Design review of a minibinder against PaaJ

The starting design was a 63-residue minibinder that set two helices against the strands and loops of PaaJ, a phenylacetate-CoA oxygenase subunit from Flavobacteriales. All structures and outcomes described here are computational predictions, untested by experiment.

Target sequence: MVSTNLNEKEIWGWMTEVPDPEIPIINLVELGVIRAVNLKGNAVEIIITPTYTGCPAKQLFVDLISEKLVEKGINDFEVISRIHPVWTTDWLSEETKAKLLKDGISPPTVHNKKIICPHCKSYNTVLASQFGSTPCQSLYKCLECLEPFNYFKCL

Starting design: PSEYDIYEEQFKIYYEFFKEKVKKTGNKEELRERYIEELYKNYGRRMPPSELYRLLRKFFFRA

Modelled complex:
Amino acid sequence: MVSTNLNEKEIWGWMTEVPDPEIPIINLVELGVIRAVNLKGNAVEIIITPTYTGCPAKQLFVDLISEKLVEKGINDFEVISRIHPVWTTDWLSEETKAKLLKDGISPPTVHNKKIICPHCKSYNTVLASQFGSTPCQSLYKCLECLEPFNYFKCL
Amino acid sequence: PSEYDIYEEQFKIYYEFFKEKVKKTGNKEELRERYIEELYKNYGRRMPPSELYRLLRKFFFRA
């Protein structure tokens, strides 16, 4: 039985083993979805904020986190979704943005900044479609290398 | 329009990029394989395999 020796650091470590199902090179801690880990007696409480409201991914995150906790021997837990403060791309570290760029996804940038092509690093890019391969992304065209790419939308 | 109609428009956009790039570089078969791999990576979990293959055939396979 592992529940009698729980600590928050270990549980945070397990959360880094849960990849985002749509962008598996980053995990739910890096994505900023995991907001808090609380120990309540012998029970574990995980606070999450989904990337946007109404996203069907909320239940998917709950399921993936729950499966990880059960895998690690924790059966007394609750995964609580909280909307406030709303999820923001400001919670993504520069390291996480570099992982996105390496995976061919242009990372979110500050307002009014040009979108970088992840293939050739040119800023000569244009919107091709408001929707990319996921709801959180747009499809862009690089005018320098003629490659399409997805942009992780700034929120 | 269905969710798959939206993805079909995105496959069409990829195909237009592919044609433009082949015209400028000439490396058609390598580019076709790379674009098919990219589309599988990005959309393989978004639709049934039969729909994915239908779109790939429509835009990237020769008759």

On the binder's first helix, Ile13, Tyr14 and Phe17 covered a patch formed by target Ala128, Leu139, Lys141 and Pro148, flanked by polar contacts from Gln10, Glu20 and Lys21. On the second, Arg34, Lys41 and Arg46 paired with target Glu147, Asp103 and Glu22, respectively. Each variant was built on the current lead, initially this design, and compared with it.

As a result of lysine in place of Tyr14 and tyrosine in place of Phe17, predicted affinity fell sharply. The original rings had rested on target Leu139, Lys141 and Pro148, and the variant could not be placed reliably. Putting a charge and a hydroxyl on this largely nonpolar patch may have been costly, though their effects could not be separated.

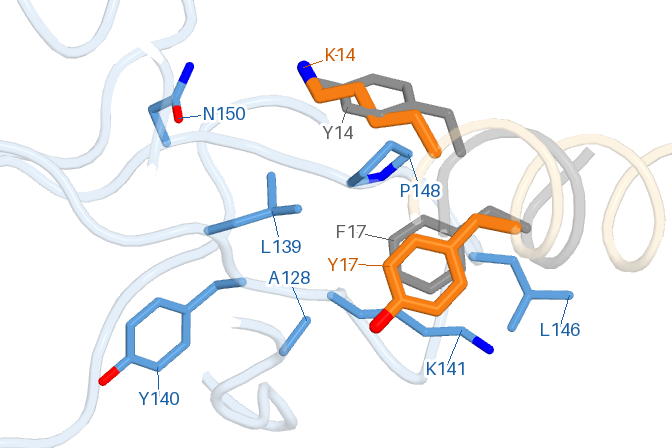
Lysine in place of Tyr14 and tyrosine in place of Phe17 near target Leu139, Lys141 and Pro148, with old side chains gray, new ones orange and target residues blue. In every panel, a dashed line is a polar contact in that particular model; the discussion ignores those that don't recur across predictions.

Asparagine in place of Arg62 was predicted to be binding-neutral. Neither side chain at this loop position kept a steady contact with the target.

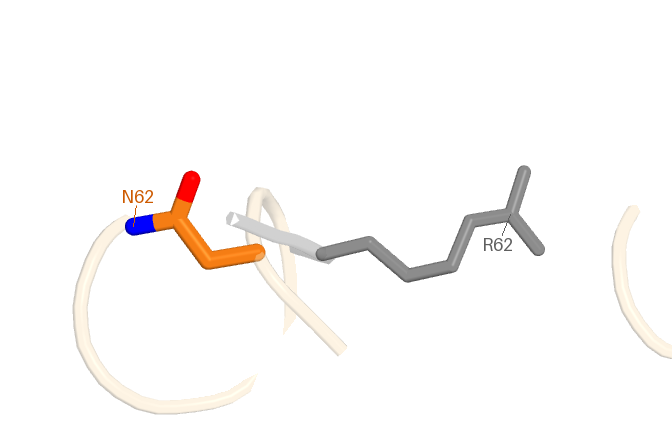
Asparagine in place of Arg62, with no target residue close enough to draw.

Following the introduction of leucine in place of Gln10, the complex showed essentially unchanged predicted binding. Hydrogen bonds to the backbone of target Phe131 and Gly132 gave way to packing against Phe131, while binder Asn42 gained contact with target Ser133. The new packing plausibly offset the lost bonds.

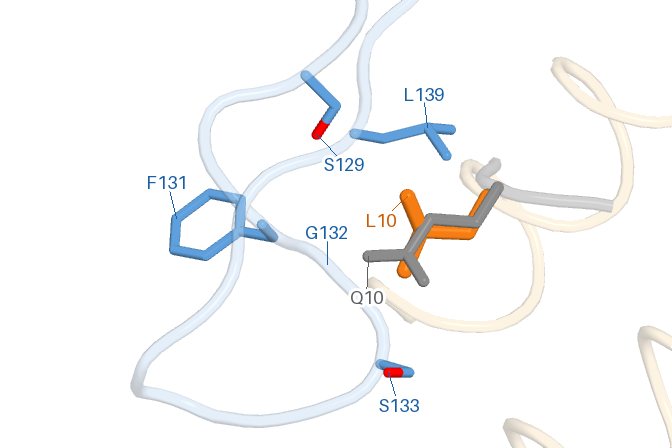
Leucine in place of Gln10, near target Phe131 and Gly132.

The variant with alanine in place of Glu20 and valine in place of Arg34 behaved as a weaker binder in the model. The mutations removed the side chains that had formed salt bridges with target Lys141 and Glu147, and no dependable pose emerged. Either loss could have mattered.

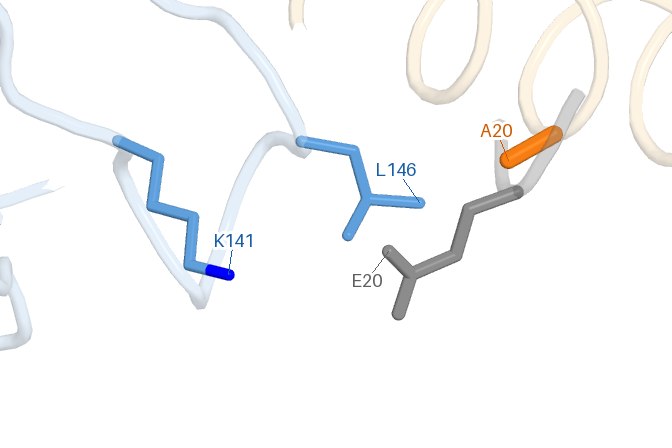
Alanine in place of Glu20, near target Lys141 and Leu146.

With tryptophan in place of Arg46, the interface was expected to bind no differently. Arginine had made a salt bridge with target Glu22 and a hydrogen bond to the Ser133 backbone. The indole instead lay against Pro21, Glu22, Ser133 and Thr134, and the backbone of binder Asn42 bonded to Ser133, apparently an even trade.

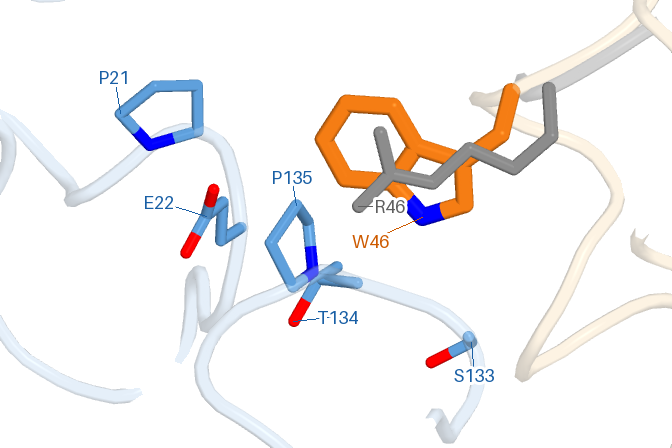
Tryptophan in place of Arg46, near target Pro21, Glu22, Ser133 and Thr134.

Introducing methionine in place of Ile13 gave no real shift in predicted binding. The longer, flexible side chain still covered target Ala128 and Leu139 and also reached Ser129, suggesting that this site accepted more than one nonpolar shape.

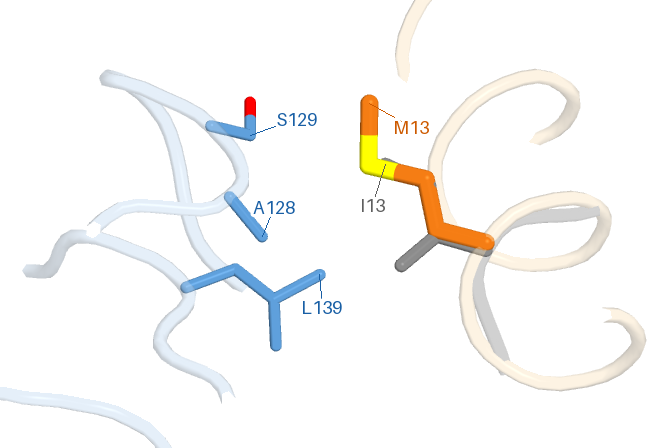
Methionine in place of Ile13, near target Ala128, Ser129 and Leu139.

As a result of phenylalanine in place of Lys21, computed affinity decreased. Lysine had hydrogen-bonded to the backbone of target Cys145, packed along Leu146 and Glu147, and formed a salt bridge with Glu147. A phenyl ring can supply neither polar interaction, which may be why the variant's pose was uncertain.

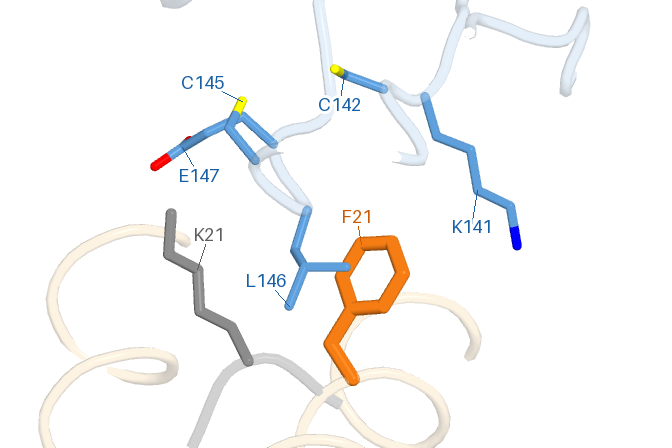
Phenylalanine in place of Lys21, near target Cys145, Leu146 and Glu147.

Glutamine in place of Tyr14 was a predicted loss for binding, and the model found no convincing pose. Like the earlier lysine, glutamine offered a flexible polar chain where a ring had covered target Leu139 and Pro148. Tested alone, it suggested that the ring's broad surface mattered.

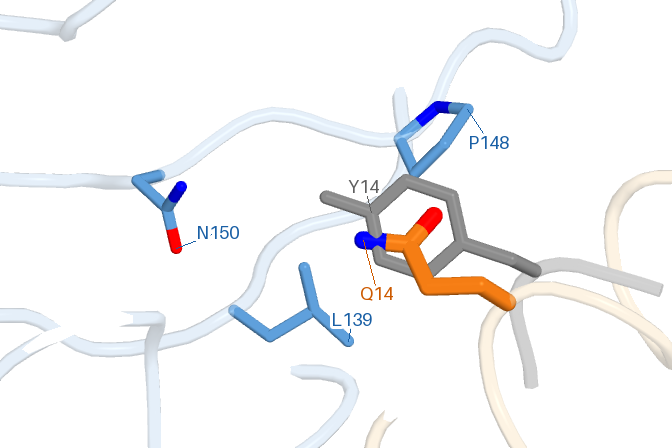
Glutamine in place of Tyr14, near target Leu139, Pro148 and Asn150.

Following tyrosine in place of Glu20 and lysine in place of Arg46, modelled binding stayed about level. Position 20 exchanged its salt bridge with target Lys141 for packing on Leu146, a residue that binder Phe17 now touched and binder Lys24 released. Lys46 kept only the salt bridge with target Glu22. The Lys141 pairing thus looked replaceable.

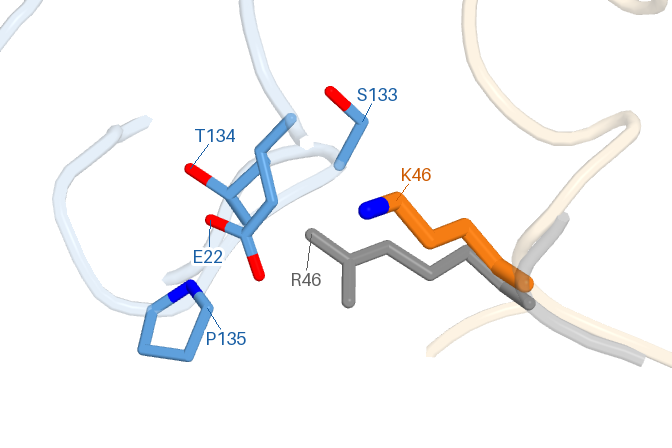
Lysine in place of Arg46, near target Glu22 and Ser133.

The variant with arginine in place of Lys24 and phenylalanine in place of Tyr35 behaved as an improved binder in the model and became the current lead. Arg24 lay on target Leu146, as lysine had. Phe35 stayed on Pro148 but, lacking the hydroxyl, gave up hydrogen bonds to Glu147 and the Leu146 backbone. Binder Arg46 gained packing on target Ser133. These contacts did not clearly explain the gain, and neither mutation was tested alone.

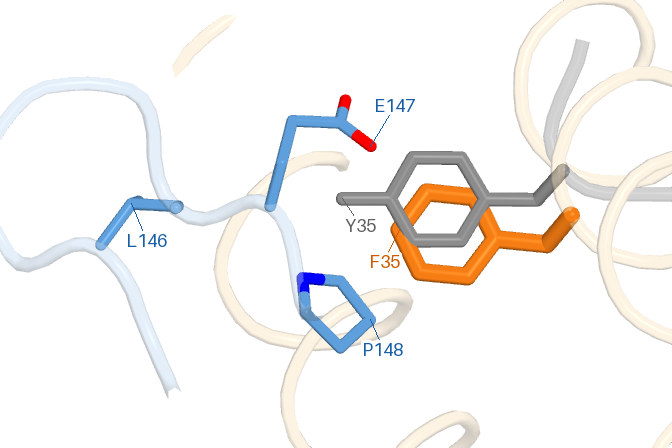
Phenylalanine in place of Tyr35, near target Leu146, Glu147 and Pro148.

With phenylalanine in place of Tyr7 and asparagine in place of Arg34, the interface was predicted to bind worse. Phe7 only grazed target Ser133, where tyrosine had packed, and the short, neutral Asn34 lost the salt bridge with Glu147. Binder Arg46 also left target Thr134, while Arg45 gained Pro24. The lost charge pair was a plausible but unproven cause.

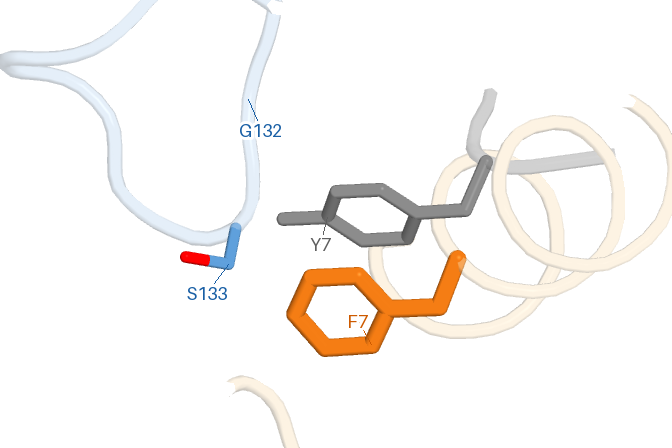
Phenylalanine in place of Tyr7, near target Gly132 and Ser133.

Introducing leucine in place of Phe17 brought an improvement in predicted binding, and the mutation was carried forward. Leucine retained the contacts with target Lys141 and Pro148 and added Leu146, so its branched shape probably fitted better than a flat ring. The gain came despite binder Glu20 losing its salt bridge with Lys141.

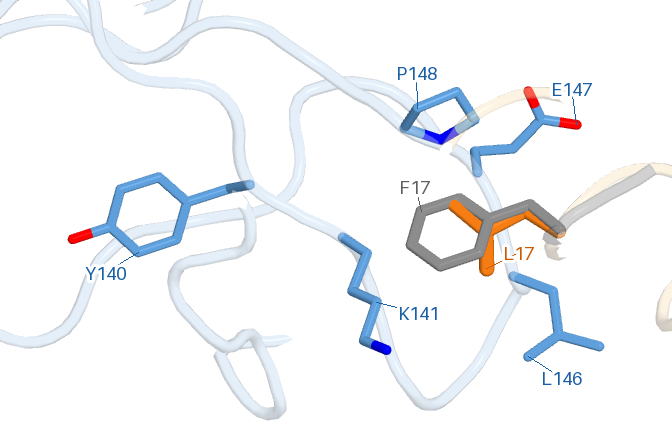
Leucine in place of Phe17, near target Lys141, Leu146 and Pro148.

As a result of valine in place of Ile6 and alanine in place of Leu39, expected affinity decreased. Position 6 just brushed target Phe131 before and after, and position 39 had no lasting target contact, so the interface offered little explanation. Shortening Leu39 may have loosened the binder's own packing.

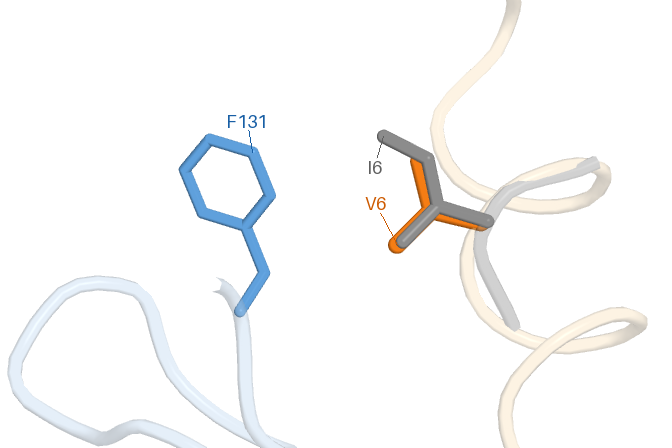
Valine in place of Ile6, near target Phe131.

Leucine in place of both Ile6 and Phe35 was binding-neutral in the model. Leu6 settled more fully against target Phe131, and Leu35 preserved the contact with Pro148, suggesting that position 35 did not require a ring. Neither mutation was kept.

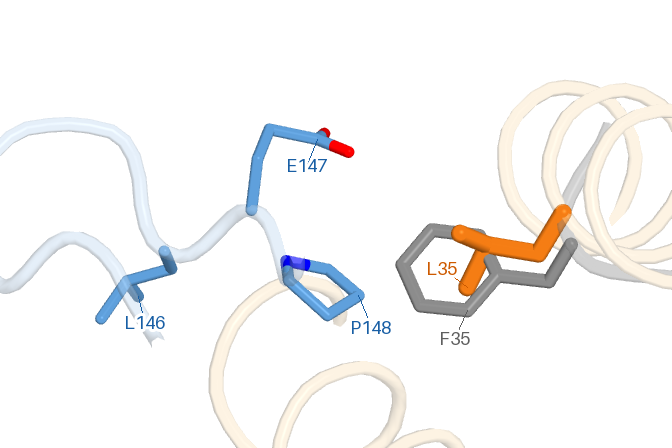
Leucine in place of Phe35, near target Leu146, Glu147 and Pro148.

Following leucine in place of Lys21 and isoleucine in place of Arg45, the complex showed severely impaired predicted binding. Leu21 still touched target Leu146 but lost the Cys145 hydrogen bond and the Glu147 salt bridge. Ile45 traded a hydrogen bond to the target's Pro21 backbone for packing on Glu22, and binder Gln10 lost its bond to target Gly132. The result agreed with the earlier phenylalanine at position 21, though Ile45 may have contributed.

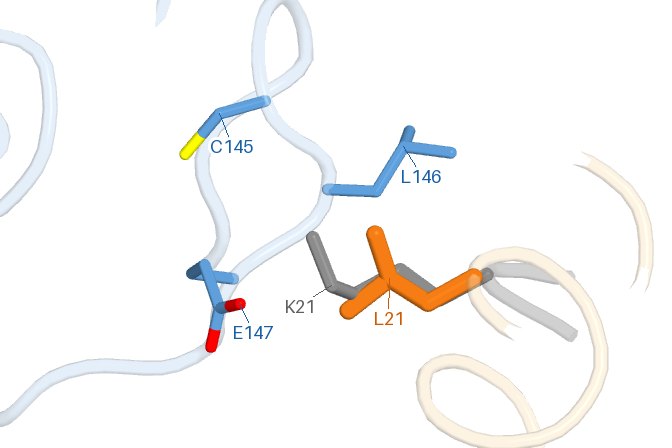
Leucine in place of Lys21, near target Cys145, Leu146 and Glu147.

The variant with phenylalanine in place of Leu17 and tryptophan in place of Arg34 behaved as a compromised binder in the prediction. Phe17 gained target Ala128 but left Leu146, and binder Glu20 paired with Lys141 again. Trp34 lay against target His119 and Glu147 without a salt bridge, while binder Arg45 lost its bond to target Pro21 and touched Pro24. Reversing a favorable mutation and removing the charge could both have hurt.

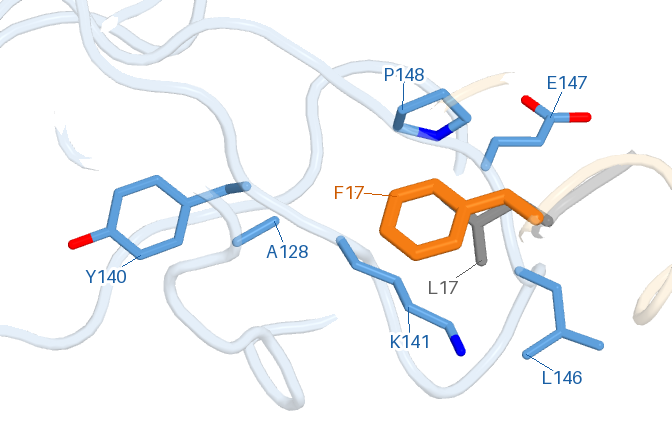
Phenylalanine in place of Leu17, near target Ala128, Lys141, Leu146 and Pro148.

With asparagine in place of Gln10 and valine in place of Tyr40, the interface was predicted to bind better, making this the current lead. The shorter amide kept the hydrogen bond to the target's Phe131 backbone and the packing on Leu139, and exchanged the bond to Gly132 for one to Ser129. Position 40 had no stable target contact in either form. Asn10 may have suited the loop better, but an indirect effect of Val40 could not be excluded.

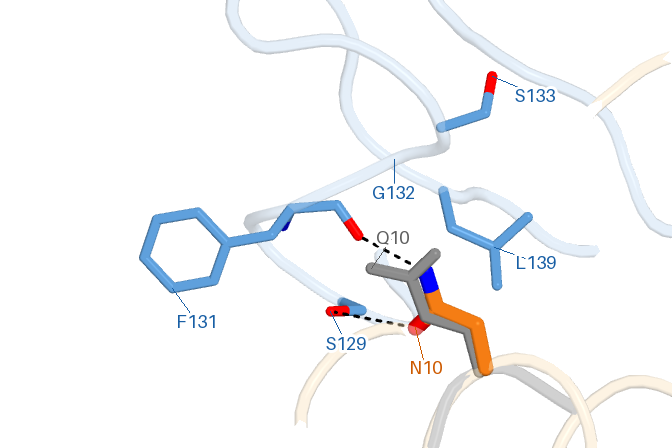
Asparagine in place of Gln10, near target Ser129, Phe131, Gly132 and Leu139.

That variant, carrying Asn10, Leu17, Arg24, Phe35 and Val40, was the best overall. It was predicted to bind far better than the starting design, with a confidently modelled interface.

Final design: PSEYDIYEENFKIYYELFKEKVKRTGNKEELRERFIEELVKNYGRRMPPSELYRLLRKFFFRA

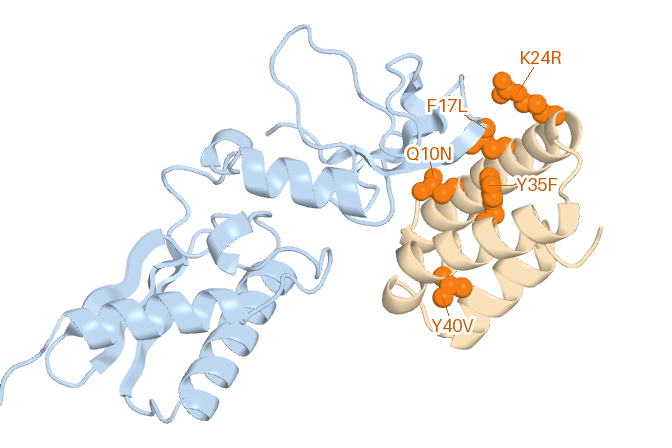
The final complex, with the target pale blue, the binder pale orange and side chains that differ from the start as orange spheres.

The predictions favored nonpolar cover over target Ala128, Leu139, Leu146 and Pro148: isoleucine or methionine at binder position 13, tyrosine at 14, leucine at 17, and phenylalanine or leucine at 35. Beside that patch, they favored Lys21 and Arg34 paired with target Glu147, although Arg34 was only ever changed alongside another residue. The best design also used Asn10 to bond with target Ser129 and Phe131, Arg24 to reach Glu144 and Leu146, and Lys41 and Arg45 to engage Asp103 and Pro21. Positions 20, 46 and 62 appeared tolerant. The results argued against flexible polar side chains at 14, hydrophobic replacements at 21 and loss of the charge at 34, and, less certainly, against shrinking Ile6 and Leu39 together.